Antibody Fv variants against a VOC domain protein

A binder at this site had to cover nonpolar side chains on two helices while also satisfying the charged groups among them, which are costly to take out of water without a partner. The target was a VOC domain-containing protein from Actinomycetes, and the binder was an antibody Fv. All structures and binding outcomes were computer predictions, and none was measured.

Target sequence: MPPQMKLSAITLDCPDPPALAAFYQRATGLEPHPKSDAHFAALRDGDGLFLGFQRVDDYRAPRWPEQTVPQQFHLDFDVDDLDEAEAWLLDLGASRPQYQPQQDRWRVLLDPAGHPFCLVATG

Starting design: VH: EVQLVQSGAEVKKPGASVKVSCKASGYSLDNQVMHWVRQAPGQGLEWIGGISASTGYAYYRRKFQGRVTMTADTSTSTVYMELSSLRSEDTAVYYCARHPPVKADSPENSFYWGQGTLVTVSS VL: DVQVTQSPSSLSASVGDRVTITCRSSQSDKNKNGIIFVSWYLHKPGKAPQLLIYDASKRASGVPDRFSGSGSGTDFTLTISSLQPEDFATYYCLQKQKLRVTFGQGTKVEIK

Folding the sequences together gives this model.
Amino acid sequence: MPPQMKLSAITLDCPDPPALAAFYQRATGLEPHPKSDAHFAALRDGDGLFLGFQRVDDYRAPRWPEQTVPQQFHLDFDVDDLDEAEAWLLDLGASRPQYQPQQDRWRVLLDPAGHPFCLVATG
Amino acid sequence: EVQLVQSGAEVKKPGASVKVSCKASGYSLDNQVMHWVRQAPGQGLEWIGGISASTGYAYYRRKFQGRVTMTADTSTSTVYMELSSLRSEDTAVYYCARHPPVKADSPENSFYWGQGTLVTVSS
Amino acid sequence: DVQVTQSPSSLSASVGDRVTITCRSSQSDKNKNGIIFVSWYLHKPGKAPQLLIYDASKRASGVPDRFSGSGSGTDFTLTISSLQPEDFATYYCLQKQKLRVTFGQGTKVEIK
Repeated sequence: MPPQMKLSAITLDCPDPPALAAFYQRATGLEPHPKSDAHFAALRDGDGLFLGFQRVDDYRAPRWPEQTVPQQFHLDFDVDDLDEAEAWLLDLGASRPQYQPQQDRWRVLLDPAGHPFCLVATG
Repeated sequence: EVQLVQSGAEVKKPGASVKVSCKASGYSLDNQVMHWVRQAPGQGLEWIGGISASTGYAYYRRKFQGRVTMTADTSTSTVYMELSSLRSEDTAVYYCARHPPVKADSPENSFYWGQGTLVTVSS
Repeated sequence: DVQVTQSPSSLSASVGDRVTITCRSSQSDKNKNGIIFVSWYLHKPGKAPQLLIYDASKRASGVPDRFSGSGSGTDFTLTISSLQPEDFATYYCLQKQKLRVTFGQGTKVEIK
């Protein structure tokens, strides 16, 4: 039997793990992990993947779409309606970069730590 | 800091329309959702709807659907709320409101309010 | 839309009293339509509403610790442990689900 690997977490760098976790908690409804603190916070999807947030001192936000501070990985979220989801996430504290390569098919937003993420229409 | 400056008081007859403006100073509307709230004399606060300036996506409380239209002009940093088929019950102070930009190290969220616009509907 | 009922509509109290205001939602704070976020505001005539409590129980910056929020599901409570002269105002619960906002009808706290 080959050894099993399970993807258990994706972790984002940020200056303030509790604050970034609060943004994604509001956006996704995922439950906070009880071991969260000023250095590391996480959200869990029941038995599924953790979304983690790790403090980095001297944090430098990505400069998307430029490569001066390139993005780390980025998250994709499936949504029913791009305009509604964008408005909602802006209301939660995301920001919209001016450059949108395919705004009819997906939207690029920045989270409060400057990480780009995509909203992708299901349909 | 963000300041929201609304148009002046208006007096209207029943059946007319009113268009209230809200100008944001010091910030781009592109990353903003503007909410509209009213307070009739002796009554509580009542949410009317909101608009995403980036796409012009507007959404309304069902009670106002069909009578309200919200628009945005990003070149002047101004949003508008138009209410048609006015009745005496529409006499109220109308407020625009938005959340301040959320920074990664500040999870606190609150509305920033305009000064209010009195609309009086009298026969 | 979410229906919000706030209770009582008004109350009379003296400085030093403990005041409790309740807010009941027609939908649970977690449901098929997402999460409902609950906050509490203080409003005085001629001034903008002031945030007191967000996320049901978290005190906003600069808000005195006599204000506390609690509750989950459909029932939420604002408590003022010892009423002060500046606390005579109207209090609103606000519930937000995604883009949609609902206010309670308000609770006027008057001096006895």

Numbering ran sequentially along each chain. Antibody residues are marked heavy or light, and unmarked residues belong to the target. Each design was made from, and compared with, the best one so far, called the baseline.

The first design changed light leucine 99 to methionine in CDR-L3, where the leucine lay against Glu84, Ala87 and Trp88 on a target helix. Predicted affinity went down. Methionine kept only the Ala87 contact, which suggested that branched leucine fitted this surface better than a flexible, unbranched chain.

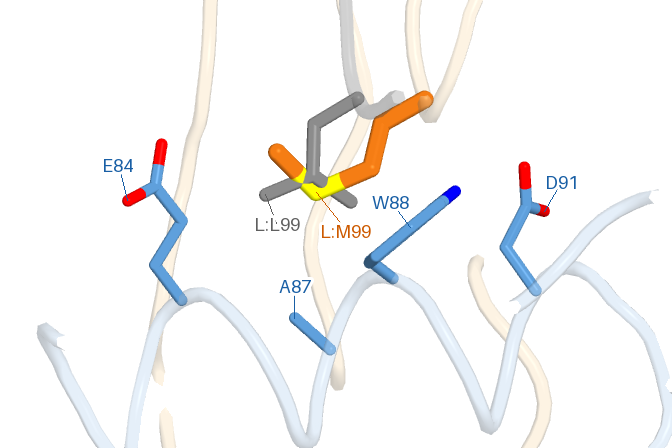
Light leucine 99 to methionine beside Glu84, Ala87, Trp88 and Asp91, with the old side chain gray, the new one orange and target residues blue. Each close-up shows one of several predicted models, with close polar atoms joined by dashes; the description keeps to bonds found in a majority of the models.

The next design changed heavy aspartate 30 to threonine and heavy glutamine 32 to serine. Neither CDR-H1 residue had made lasting contact with the target. Versus the baseline, this variant was probably the stronger binder, and both changes were carried forward. Both new residues grazed Leu90, and the threonine also brushed Arg96. Such faint contacts did not explain the gain, and neither change was tested alone.

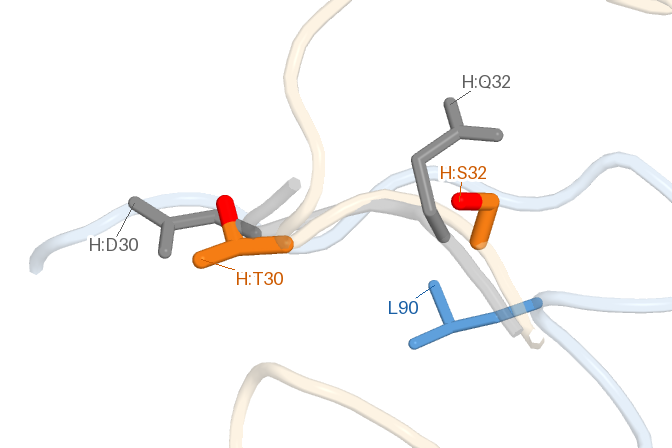
Heavy aspartate 30 to threonine and heavy glutamine 32 to serine, near Leu90.

In CDR-H2, heavy serine 52, which rested on Ala87, was changed to lysine. Introducing lysine was predicted to lower binding sharply. The variant could not be placed reliably on the target, so its contacts were unknown. A long side chain may have had too little room this close to the helix.

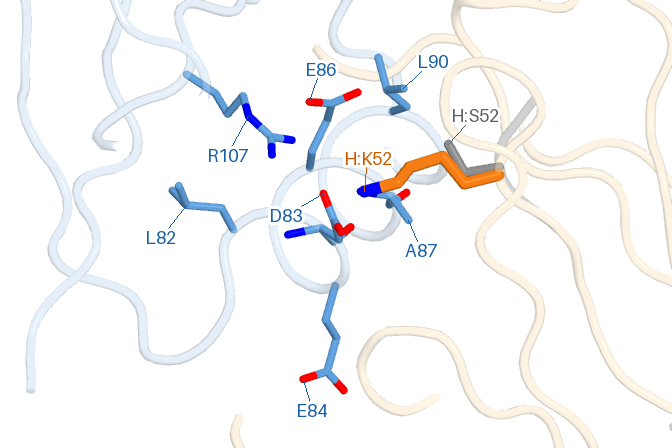
Heavy serine 52 to lysine, laid onto the earlier design's pose, near Asp83, Glu86, Ala87 and Leu90.

In the same loop, heavy tyrosine 57 was changed to serine. The tyrosine had lain across Asp83 and Glu84. In the predictions, this variant performed worse than the baseline. Serine made no persistent contact, and heavy Ser52 lost Ala87, although heavy His35 gained packing with Asp91. Serine may have supported the loop less well in this particular design.

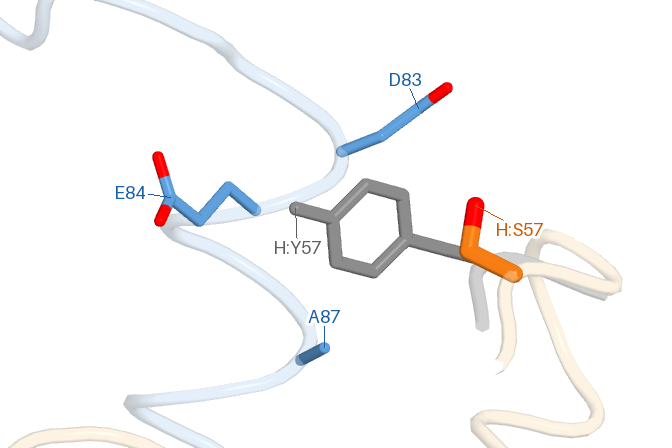
Heavy tyrosine 57 to serine, with Asp83, Glu84 and Ala87.

Heavy valine 102, a CDR-H3 residue touching Gly93 and Pro112 in the target's loops, was changed to isoleucine. Predicted affinity stayed about the same, and valine was retained. Isoleucine met Phe23 and Leu92 instead, apparently trading one set of nonpolar contacts for another of similar worth.

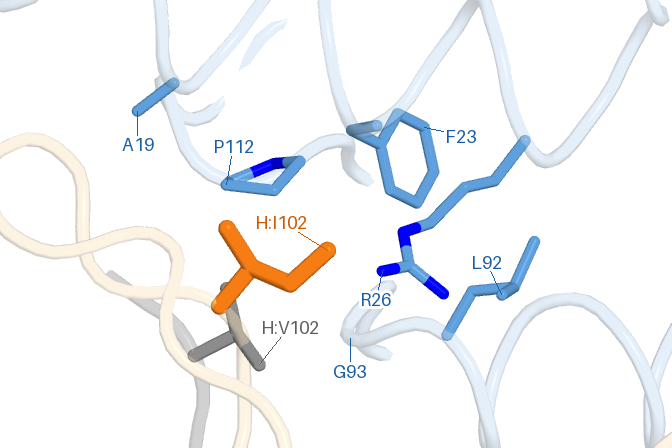
Heavy valine 102 to isoleucine, among Phe23, Leu92, Gly93 and Pro112.

Another design changed light leucine 99 to tyrosine. In this baseline the leucine contacted Ala87, Trp88 and Asp91. The tyrosine variant was probably the weaker binder by a wide margin, and no dependable bound arrangement emerged. Together with the methionine result, this suggested that the position needed leucine's compact shape as well as its nonpolar character.

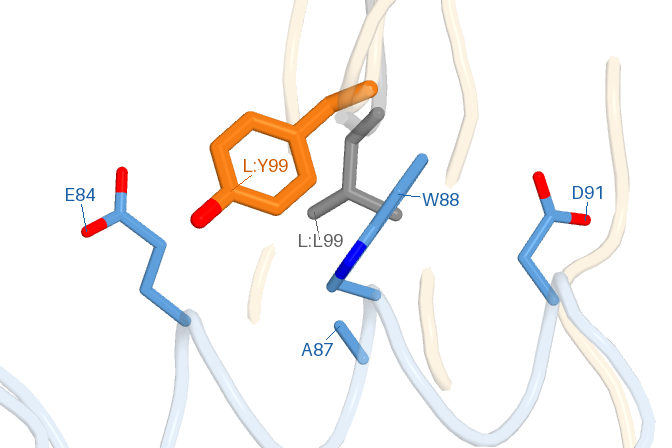
Light leucine 99 to tyrosine, beside Glu84, Ala87, Trp88 and Asp91.

Heavy alanine 104 in CDR-H3 was changed to histidine. The alanine had only skimmed Pro15, Asp16, Ala19 and Pro112. Introducing histidine was expected to leave binding intact, and the baseline stood. The ring settled against Pro15, a contact that seemed to add little overall.

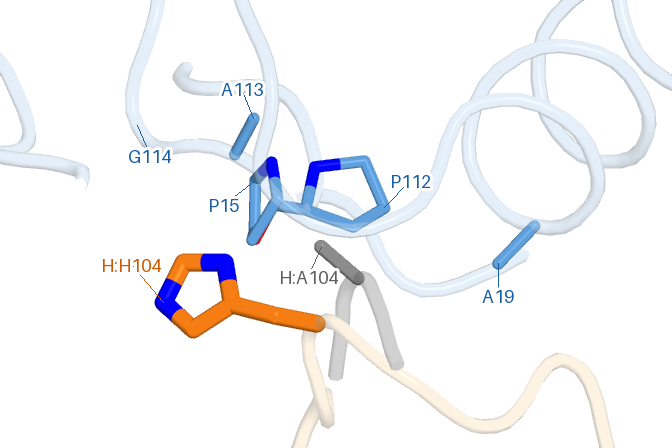
Heavy alanine 104 to histidine, near Pro15, Ala19 and Pro112.

Heavy serine 52, still against Ala87, was next changed to tyrosine. As modelled, this variant performed far worse than the baseline. Its position on the target was too uncertain for contacts to be read. Since lysine and tyrosine differ greatly in chemistry, their shared bulk was the likely problem.

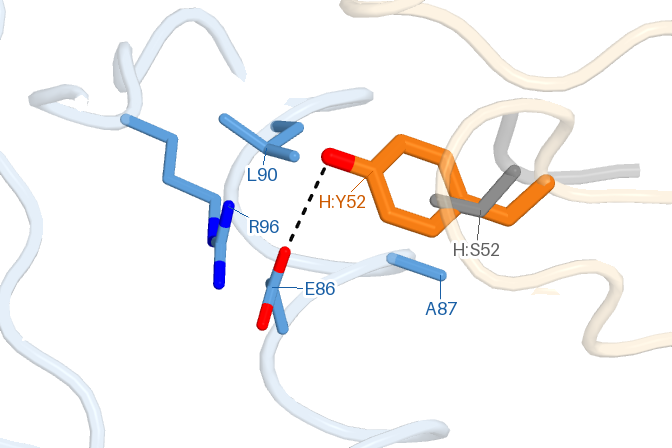
Heavy serine 52 to tyrosine, with Glu86, Ala87, Leu90 and Arg96.

In CDR-H3, heavy asparagine 109, which only just reached Arg26, was changed to tyrosine. Predicted affinity went up, and this design became the baseline. Tyrosine lay against Arg26, Asp91 and Leu92 and hydrogen-bonded to the Asp91 backbone. Heavy His35 also gained packing with Asp91, and light Phe37 with Leu92. The ring probably helped by spanning the two helices while offering a hydroxyl to a polar backbone group.

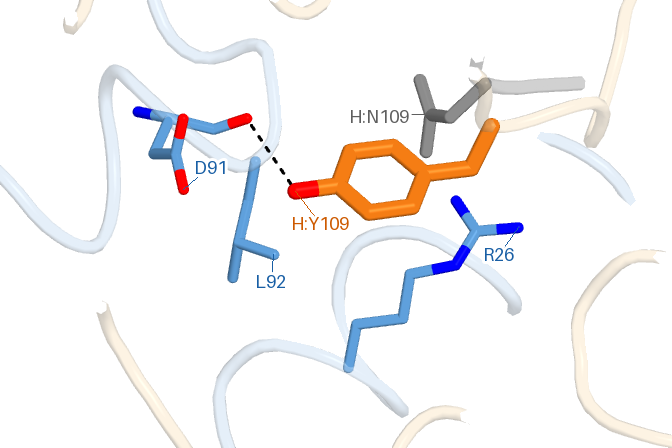
Heavy asparagine 109 to tyrosine, with Arg26, Asp91 and Leu92.

One design combined heavy valine 33 to isoleucine, in CDR-H1, with heavy serine 52 to tryptophan. Both old residues touched Ala87, and the valine also met Asp91. Versus the baseline, this was probably a much weaker binder. The antibody shifted, leaving isoleucine on Asp91 and tryptophan on Leu90 and Asp91. Heavy Asn31 lost its Ser95 contact and its hydrogen bond to the Arg96 backbone, and heavy His35 lost its hydrogen bond to Asp91. Crowding at heavy position 52 was again plausible, though the isoleucine may have contributed.

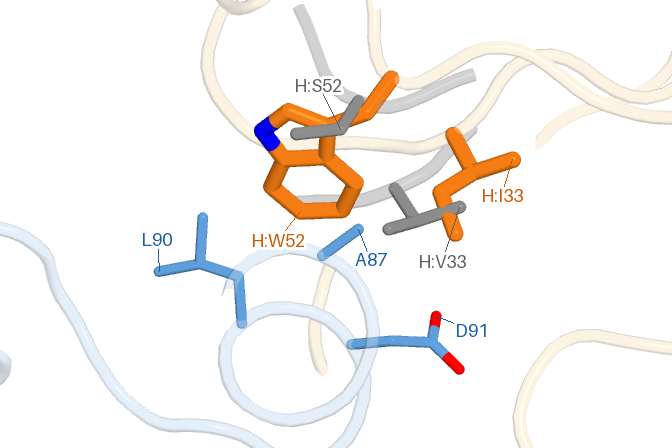
Heavy serine 52 to tryptophan and heavy valine 33 to isoleucine, with Ala87, Leu90 and Asp91.

Heavy valine 33 to isoleucine was then paired with heavy alanine 104 to isoleucine. The valine had contacted Ala87 and Asp91, and the alanine Pro15. Introducing the pair was predicted to lower binding greatly. Both positions kept their contacts, with heavy Ile33 adding Leu90 and heavy Ile104 adding Pro112 and Ala113. However, heavy Ser52 came off Ala87, and heavy Tyr109 lost its packing with Asp91. The extra bulk may have displaced well-seated neighbours, but neither change could be blamed alone.

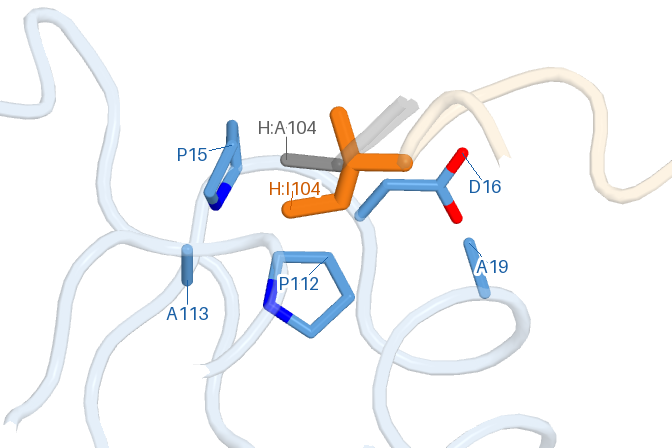
Heavy alanine 104 to isoleucine, near Pro15, Pro112 and Ala113.

Heavy serine 32, in marginal contact with Leu90, was changed to arginine. Against the target, this variant was computed to perform worse than the baseline. Arginine hydrogen-bonded to the Leu90 backbone and lay along Asp91 and Gly93, and the heavy Val33 backbone gained a hydrogen bond to Asp91. Yet heavy His35 and heavy Tyr109 both lost packing with Asp91. Those losses, or the cost of partly burying a charge, may have outweighed the new bonds.

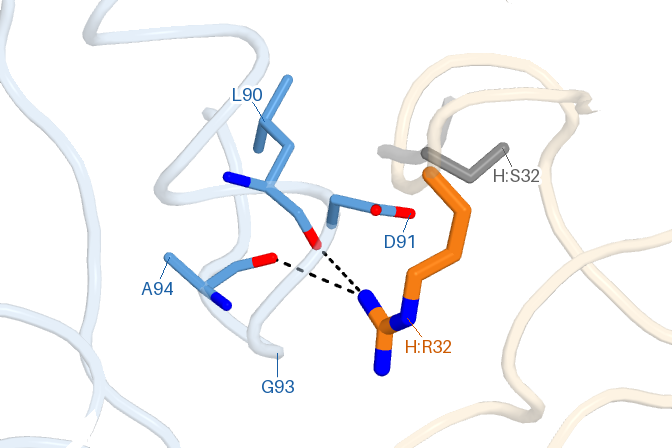
Heavy serine 32 to arginine, beside Leu90, Asp91, Gly93 and Ala94.

A CDR-H3 design changed heavy histidine 99 to arginine and heavy valine 102 to leucine. The histidine had touched Asp91, and the valine Gly93 and Pro112. Predicted affinity was essentially unchanged, and neither change was kept. Arginine added a salt bridge with Asp91 and a hydrogen bond to its backbone. Leucine kept valine's partners and formed a backbone-to-backbone hydrogen bond with Gly93. Other contacts appeared at Ser95, Arg96 and Pro112, but heavy His35 and heavy Tyr109 lost packing with Asp91, and the heavy Pro107 backbone lost its hydrogen bond to Arg26. Gains and losses seemingly cancelled.

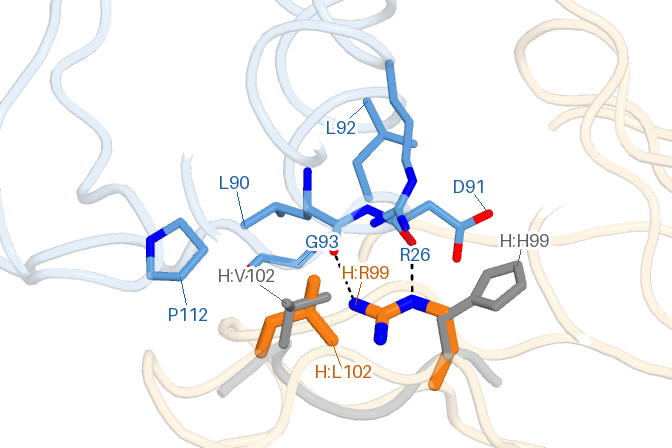
Heavy valine 102 to leucine and heavy histidine 99 to arginine, with Arg26, Asp91, Gly93 and Pro112.

Heavy aspartate 105 to glycine, in CDR-H3, was combined with light phenylalanine 37 to leucine, in CDR-L1. The aspartate had brushed Asp16 and Ala19, while the phenylalanine leaned on Arg26 and Leu92. Versus the baseline, this variant was probably the stronger binder, and both changes were kept. The glycine backbone hydrogen-bonded to Asp16, and leucine retained only Arg26. Heavy Val102 lost Gly93, and heavy Pro107 lost Ala19. Removing a negative charge beside Asp16 was a plausible benefit, although the two changes were never separated.

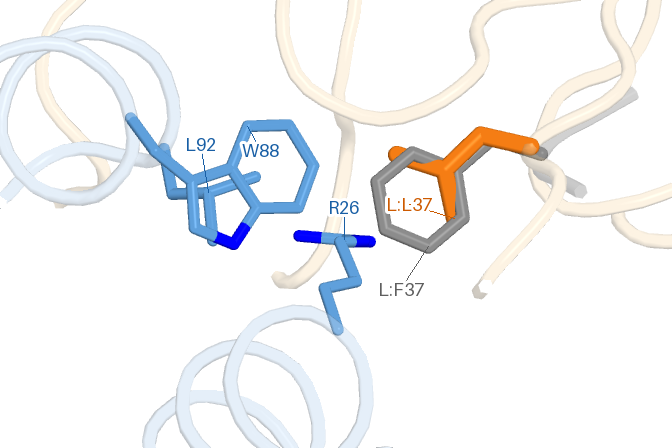
Light phenylalanine 37 to leucine, near Arg26, Trp88 and Leu92.

Heavy tyrosine 57, still lying over Asp83 and Glu84, was changed to glycine. Introducing glycine was predicted to leave binding intact, and tyrosine stayed in the baseline. Glycine made no lasting contact and heavy Ser52 lost Ala87, but heavy Thr55 picked up Glu86. The loop may have adjusted to compensate. The contacts did not settle why glycine was tolerated when serine, in an earlier baseline, was not.

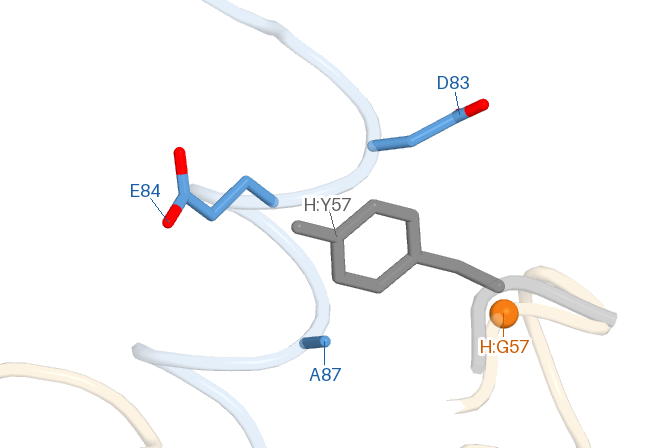
Heavy tyrosine 57 to glycine, with Asp83, Glu84 and Ala87.

Light leucine 37, which touched Arg26, was changed to glycine. In the predictions, this variant performed on par with the baseline and was not carried forward. Glycine did not engage the target, and light Ile35 lost Thr28 and Gly29. Light Ile36 took over the Arg26 contact, which may have made the leucine dispensable.

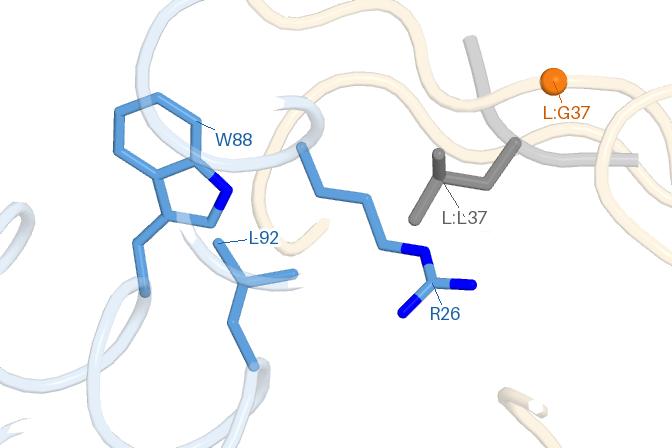
Light leucine 37 to glycine, near Arg26, Trp88 and Leu92.

Heavy tyrosine 57 to proline was paired with heavy tyrosine 109 to phenylalanine. The first tyrosine had covered Asp83 and Glu84, and the second had contacted Arg26, Asp91 and Leu92, with a hydrogen bond to the Asp91 backbone. Predicted affinity went down. Proline had no persistent partner, and phenylalanine kept Arg26 and Leu92 but lost Asp91 entirely. The missing hydroxyl, proline's constraint on CDR-H2, or both could have been responsible.

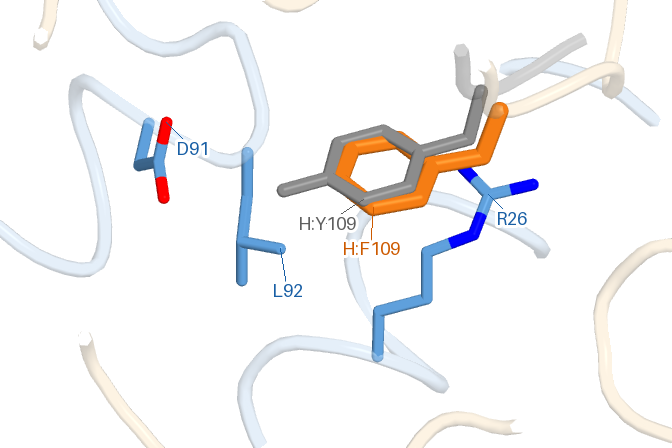
Heavy tyrosine 109 to phenylalanine, with Arg26, Asp91 and Leu92.

The best design overall carried heavy aspartate 30 to threonine, heavy glutamine 32 to serine, heavy aspartate 105 to glycine, heavy asparagine 109 to tyrosine and light phenylalanine 37 to leucine. It was predicted to bind far better than the start, with a confidently modelled interface.

Final design: VH: EVQLVQSGAEVKKPGASVKVSCKASGYSLTNSVMHWVRQAPGQGLEWIGGISASTGYAYYRRKFQGRVTMTADTSTSTVYMELSSLRSEDTAVYYCARHPPVKAGSPEYSFYWGQGTLVTVSS VL: DVQVTQSPSSLSASVGDRVTITCRSSQSDKNKNGIILVSWYLHKPGKAPQLLIYDASKRASGVPDRFSGSGSGTDFTLTISSLQPEDFATYYCLQKQKLRVTFGQGTKVEIK

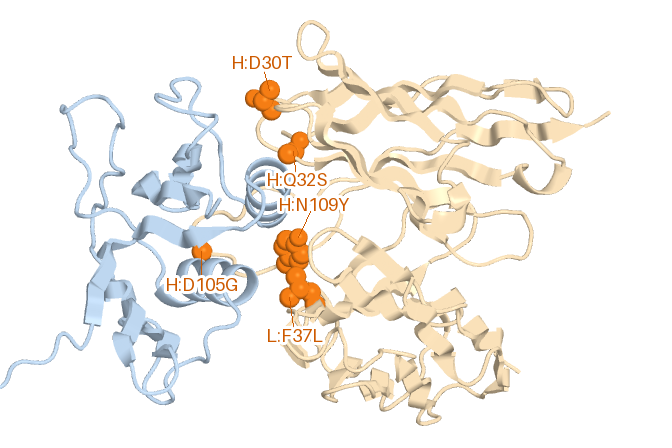
The whole final complex, with the target pale blue, the binder pale orange and side chains that differ from the start as orange spheres.

The predictions favored a binder built around the helix bearing Ala87, Trp88 and Asp91. Heavy Val33 and light Leu99 supplied compact, branched nonpolar side chains, while heavy His35 hydrogen-bonded to Asp91 and light Lys96 paired with its charge. Tyrosine at heavy position 109 linked this helix to Arg26. Further polar contacts, never varied, joined light Asp55 to Arg26, heavy Ser54 to Glu86 and heavy Asn31 to the Arg96 backbone. Small serines were preferred at heavy positions 32 and 52, and glycine at heavy position 105 was favored together with leucine at light position 37. Heavy position 102 accepted similar branched residues, light position 37 could do without a side chain, and heavy position 57 tolerated glycine but, in an earlier baseline, not serine.

The predictions argued against bulk at heavy position 52, methionine or tyrosine at light position 99, arginine at heavy position 32, and both combinations containing heavy Ile33. Extra contacts brought no predicted gain when they came at the cost of existing packing around Asp91.